Nanobody variants against a HicB family antitoxin

Target, a type II toxin-antitoxin system HicB family antitoxin: MNNSYTAVIKQEDDCWIGWIEEISGVNCQKKSREELMETLKVTLEEAVKFNRQDAITSAGTGYYEEQIAL

Starting nanobody: EVQLLESGGGLVQPGGSLRLSCAASGFTFRYADMSWVRQAPGKGPEWVSGINPDGSKTYYARSVEGRFTISRDNSKNTLYLQMNSLRAEDTAVYYCAKMDFFGAGMSLEFIEHRGQGTLVTVSS

Structure prediction before any mutation:
Amino acid sequence: MNNSYTAVIKQEDDCWIGWIEEISGVNCQKKSREELMETLKVTLEEAVKFNRQDAITSAGTGYYEEQIAL
Amino acid sequence: EVQLLESGGGLVQPGGSLRLSCAASGFTFRYADMSWVRQAPGKGPEWVSGINPDGSKTYYARSVEGRFTISRDNSKNTLYLQMNSLRAEDTAVYYCAKMDFFGAGMSLEFIEHRGQGTLVTVSS
């Protein structure tokens, strides 16, 4: 993943907790900061793929895709 | 370590009700997305319901919408599933699950942990 996403991370009790500012629903907890960052990266990649597939599936047939530059 | 302990299953007649509980420990429950997942005999697992950390958003599979209510008590680290108007097709082992990703129509691939399950049997 390119560095186009922003993680929020924090420590609560003996767990490290993180989520992604730009993608709702990515929400991970691990025992170390290093494990958390690795899990966030993997989960974010899979969540983006899932969201893309879900959007396409919901569109059925006869859809178009176009990029929107910000 | 993450532990999820489901309870409240049992034998119930069609049209009856059950309330499932899931006691959570080993993680910060109030920051976790949680789901109920079920597996009927001879079938693959099926996502049933989900709830976000503060309980403000709840989600249901179409097969249970209007009959089941998911809730949580963050002060007790407990997840609940109220099951009403039970039908024979609701017969399954029900699992409490901690989710790494919780999107619309969320599927099983994002389950980080789940418990051993509690059996619900709906039979006349």

The site spanned the target's strands, a loop around G25 to N27, and a helical face bearing E46, A47 and F50. The binder's CDR1 lay mainly against the strands, while CDR3 followed the loop and reached the helix. Numbering is sequential along each chain and follows no antibody scheme. Below, residues belong to the binder unless marked as the target's. All structures and outcomes were computed, and none was measured experimentally.

1. The first design carried D33N in CDR1, where D33 only grazed target G25 and N27. Modeling suggested that the binder gained affinity over the start, and this became the working design. N33 hydrogen-bonded to the backbone of target G25 and rested against target N27, although Y31 lost its backbone bond to that asparagine. The amide probably helped because it can donate a hydrogen bond, which a carboxylate cannot.

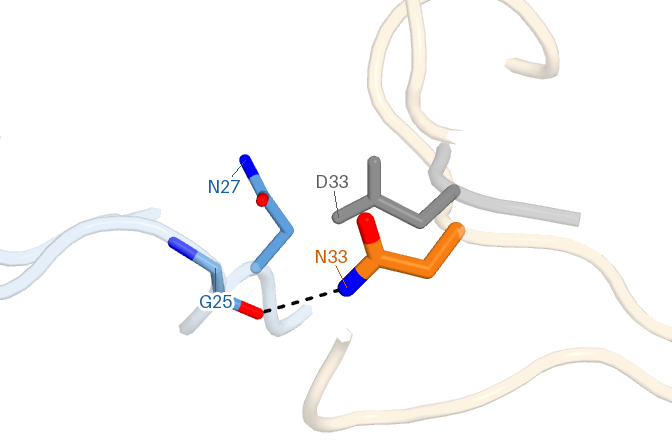
D33N beside target G25 and N27, with the old side chain gray, the new one orange and target residues blue. Each close-up shows one of several predicted models, with close polar atoms joined by dashes; the text goes by what most predictions agree on, which may be fewer bonds.

2. E112D shortened a CDR3 acid whose contact with target K30 was marginal in this comparison. The edit was predicted to raise binding and was kept. D112 formed a salt bridge with that lysine, suggesting that the shorter side chain placed the same charge better.

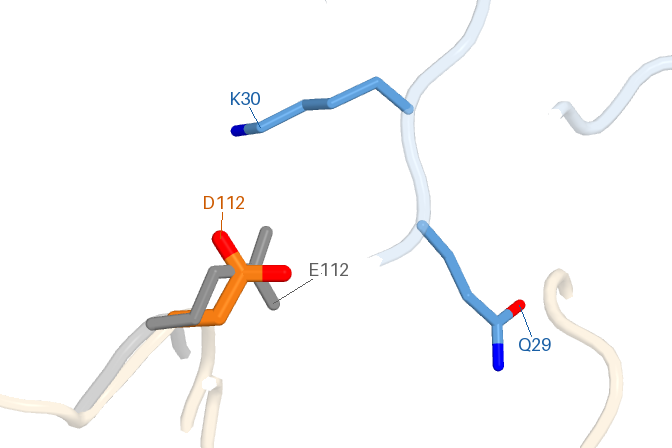
E112D with target Q29 and K30.

3. D100I replaced a CDR3 residue that shared a backbone hydrogen bond with target N27 and lay against target C28. Binding was expected to fall far below that of the working design, so D100 stayed. I100 kept the backbone bond and met target T43, but F27 and K98 lost target Q29, and D112 lost its salt bridge. A branched, nonpolar side chain may have unsettled this polar neighborhood.

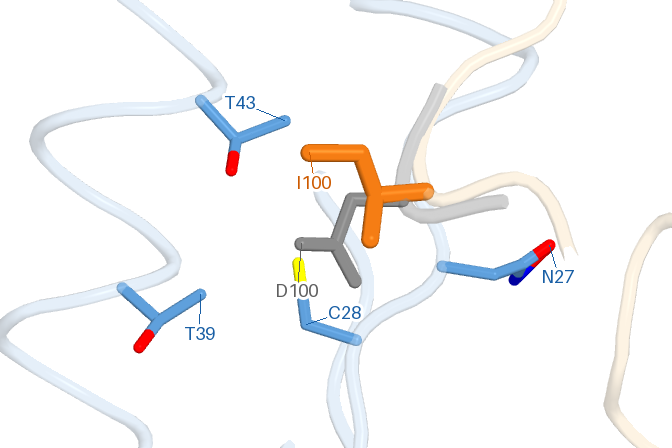
D100I with target N27, C28, T39 and T43.

4. This design paired T28I in CDR1 with G105R in CDR3. T28 touched target I17 and made a backbone hydrogen bond to target Q29, while G105 skimmed target F50. Computationally, it bound better than the working design, and both edits were carried forward. I28 kept the bond and settled against target E12 and C15. R105 lay on target F50 and formed a salt bridge with target D54. Elsewhere, Y31 switched its hydrogen bond from target K10 to target E12, and F101 left target F50. Either the added nonpolar packing or the charge pair could have helped, and this design did not separate them.

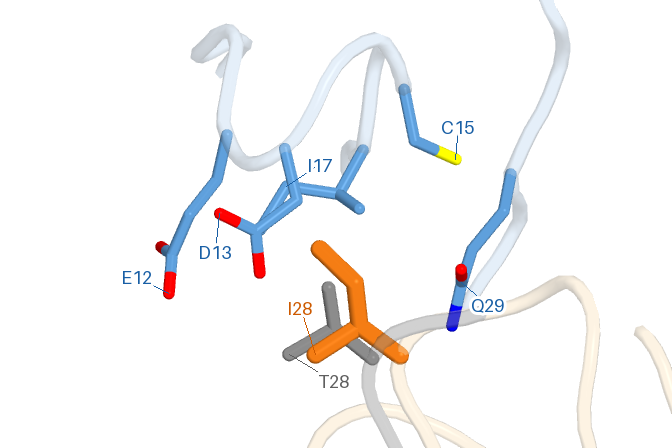
T28I with target E12, C15, I17 and Q29.

5. R30D in CDR1 came with R105F. R30 had formed a salt bridge with target E12, and R105 had engaged target F50 and D54. The predicted result was a large impairment of binding, and neither edit was kept. D30 had no stable contact, while F105 touched target F50 and D54 without a salt bridge. Y31 also lost its hydrogen bond to target E12. Placing an acid near that glutamate was a plausible cause, though R30D was not tested alone.

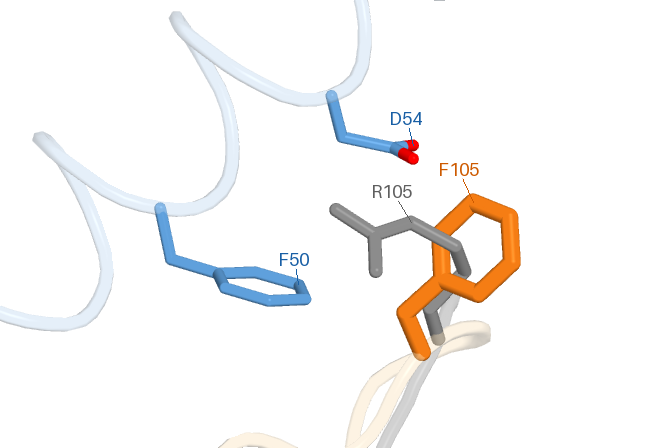
R105F with target F50 and D54.

6. F101V altered the CDR3 ring that sat against target G25, V26 and A47, between loop and helix. The models indicated a large loss of affinity, and the edit was dropped. Of those partners, V101 reached only target A47, probably because valine was too short to span the gap.

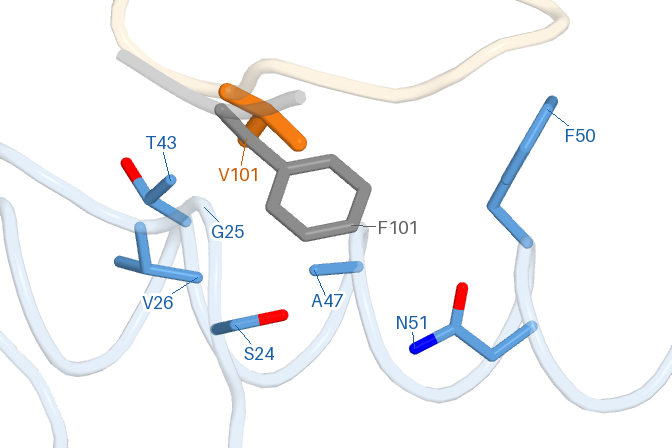
F101V with target G25, V26, A47 and F50.

7. S107K and F110S were made together in CDR3. S107 touched target F50, and F110 covered target E46, A47 and F50. Introducing the pair was predicted to lower binding, so it was set aside. K107 only brushed target F50, S110 held no lasting contact, and R105 also slipped off that target ring. Lost aromatic cover on the helix was a likely cost, but the lysine may have contributed.

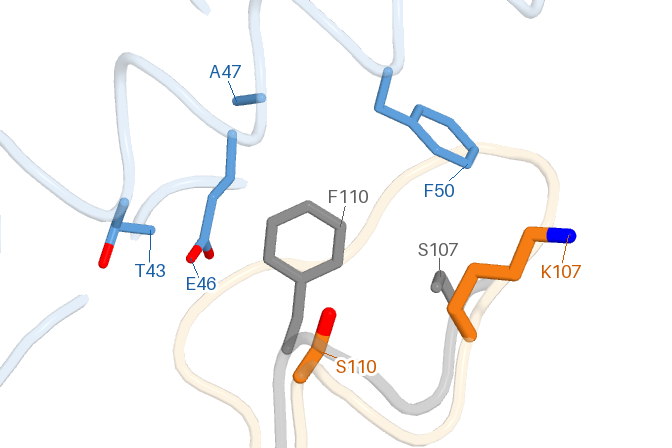
F110S and S107K with target T43, E46, A47 and F50.

8. F101N put a small amide in place of the ring contacting target G25, V26 and A47. Binding was expected to decrease sharply, and the working design stood. N101 retained only target G25, and N33 lost its hydrogen bond to target N27. A short polar group seemed poorly suited to this nonpolar patch.

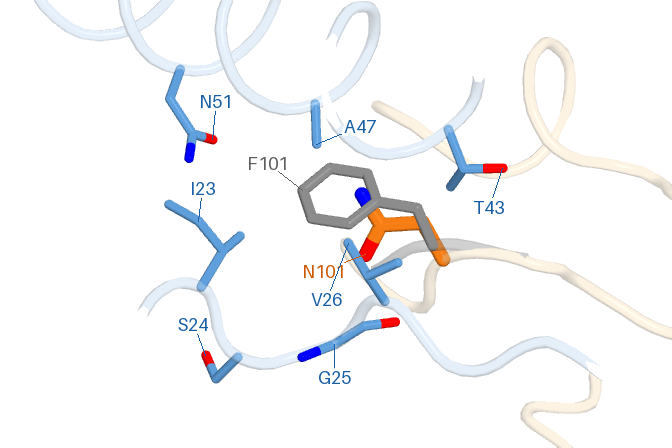
F101N with target G25, V26 and A47.

9. N33Y replaced the amide that hydrogen-bonded to target G25 and N27. In the calculations, this design bound less favorably than the working design, so N33 remained. Y33 leaned on both residues but bonded to neither. Packing apparently could not substitute for those bonds, even though Y31 regained hydrogen bonds to target K10 and N27.

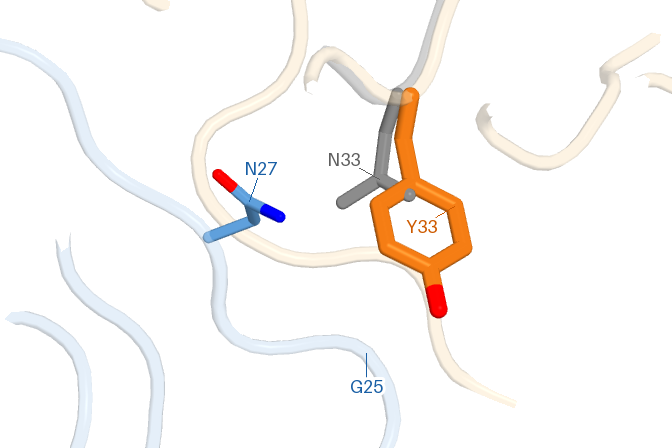
N33Y with target G25 and N27.

10. F101M exchanged the ring on target G25, V26 and A47 for a flexible nonpolar chain. Weaker predicted binding followed, and the edit was not kept. M101 reached the same partners, so its own contacts did not explain the result. N33 lost its hold on target N27, hinting that the rigid ring helped seat neighboring residues.

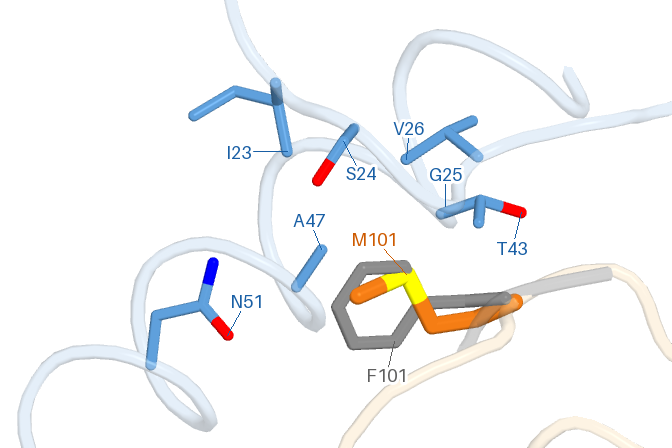
F101M with target G25, V26 and A47.

11. F27V in CDR1 accompanied D100R. F27 rested on target Q29, while D100 contacted target N27 and C28. Modeling suggested that the binder retained about the same affinity, and the working design was unchanged. V27 scarcely reached target Q29. R100 kept the aspartate's contacts, adding a hydrogen bond to target T43 and a salt bridge with target E46. A gain may have offset a loss, or both edits may have mattered little.

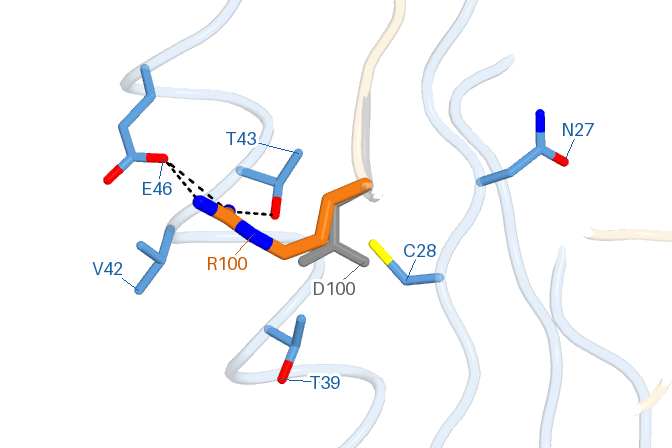
D100R with target N27, C28, T43 and E46.

12. F101R placed a charge where the ring had met target G25, V26 and A47. The edit was predicted to lower binding greatly and was discarded. R101 kept target A47 and hydrogen-bonded to target N51, but left the loop residues. The new bond probably could not repay the lost nonpolar packing.

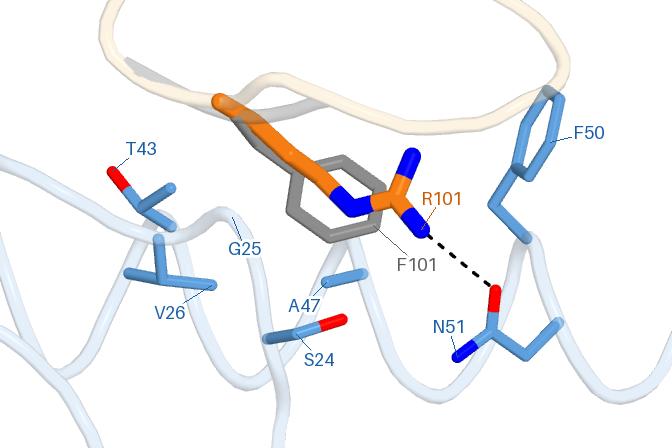
F101R with target G25, V26, A47 and N51.

13. F102L and M106Q were combined in CDR3. F102 shared a backbone hydrogen bond with target G25, and M106 had no consistent target contact. Binding was expected to increase, and both edits entered the working design. L102 preserved the bond, while Q106 just grazed target F50. These contacts did not explain the gain, and neither edit could be credited alone.

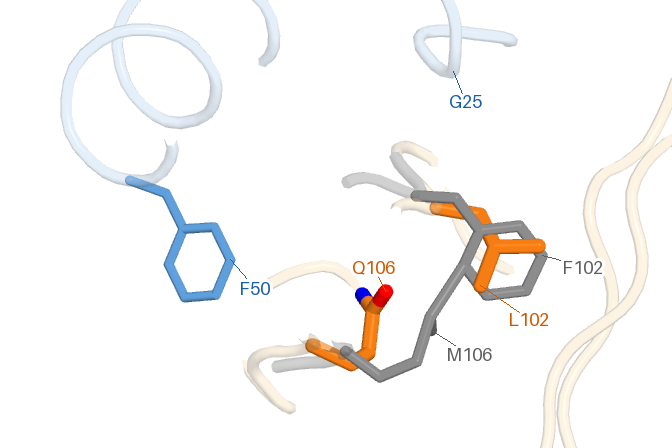
F102L and M106Q with target G25 and F50.

14. This design joined F101R with R105A. F101 contacted target G25, V26 and A47, and R105 engaged target F50 and D54. Computationally, it bound less well than the working design and was not adopted. R101 again traded the target loop for a bond to target N51, and A105 touched target F50 but lost the salt bridge. Given design 12, F101R was the likelier cause.

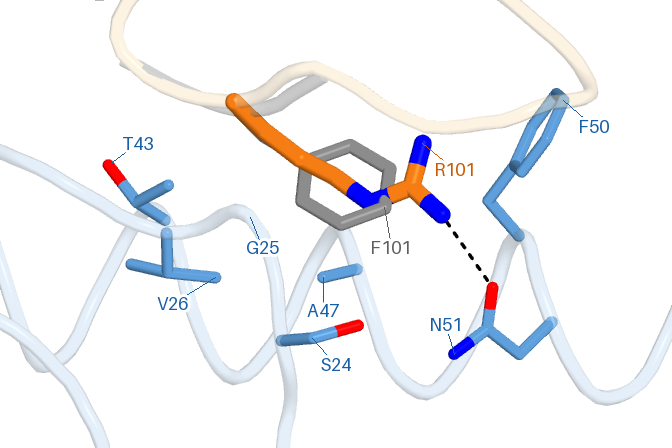
F101R with target G25, V26, A47, F50 and N51.

15. D100N neutralized the residue that bonded to the backbone of target N27 and now touched target C28 and T43. No clear net effect on binding was predicted, and D100 was retained. N100 made the same contacts, so the negative charge appeared dispensable.

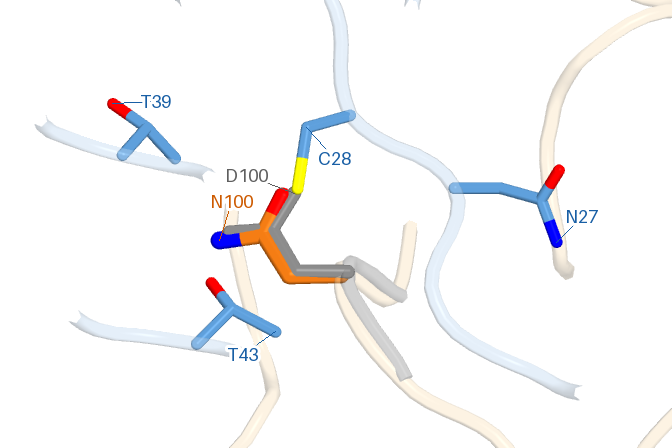
D100N with target N27, C28 and T43.

16. R105G removed the side chain that lay on target F50 and paired with target D54. The models suggested that affinity stayed about level, and the working design kept R105. G105 made only glancing contact with either residue. The salt bridge therefore seemed to add little, which pointed indirectly to T28I as the useful edit in design 4, although the background had since changed.

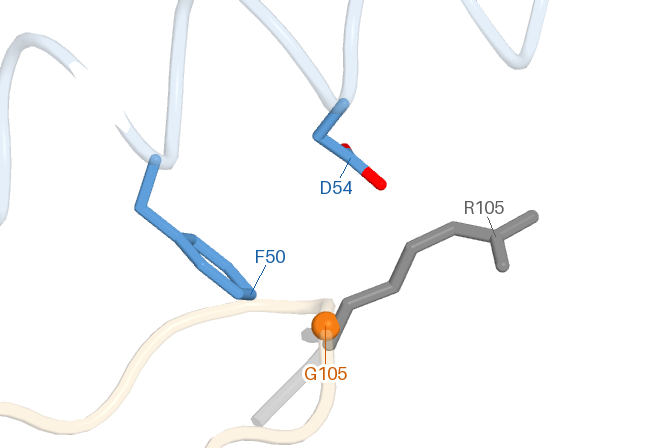
R105G with target F50 and D54.

Design 13 was the best overall, carrying T28I, D33N, F102L, G105R, M106Q and E112D. It was predicted to bind far better than the start, and its interface was modeled with confidence.

Final nanobody: EVQLLESGGGLVQPGGSLRLSCAASGFIFRYANMSWVRQAPGKGPEWVSGINPDGSKTYYARSVEGRFTISRDNSKNTLYLQMNSLRAEDTAVYYCAKMDFLGARQSLEFIDHRGQGTLVTVSS

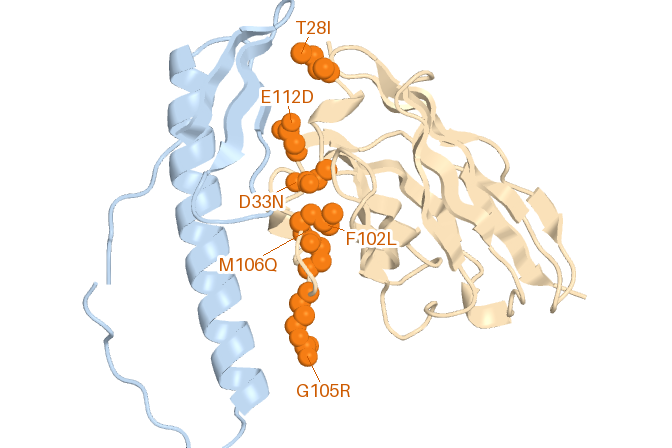
The final complex, with the target pale blue, the binder pale orange and side chains that differ from the start as orange spheres.

Taken together, the predictions favored a binder that held the target's G25 to N27 loop through both packing and hydrogen bonds. The clearest preference was phenylalanine at 101, where smaller, polar, flexible and charged replacements all fared worse. Asparagine at 33 outperformed both aspartate and tyrosine. Positions 100 and 102 bonded to the loop through their backbones. Position 100 accepted aspartate, asparagine and, alongside F27V, arginine, whereas isoleucine was strongly disfavored.

Around that center, the models favored the shorter acid at 112, opposite target K30. Paired edits gave less direct support for isoleucine at 28, arginine at 30 facing target E12, an aromatic ring at 110 on the target helix, and L102 together with Q106. Y31 lay against target I17 and W19 but was never varied, and position 105 did about as well with glycine as with arginine. The changes to avoid were replacing F101, introducing I100 or Y33, and the pairs R30D with R105F and S107K with F110S.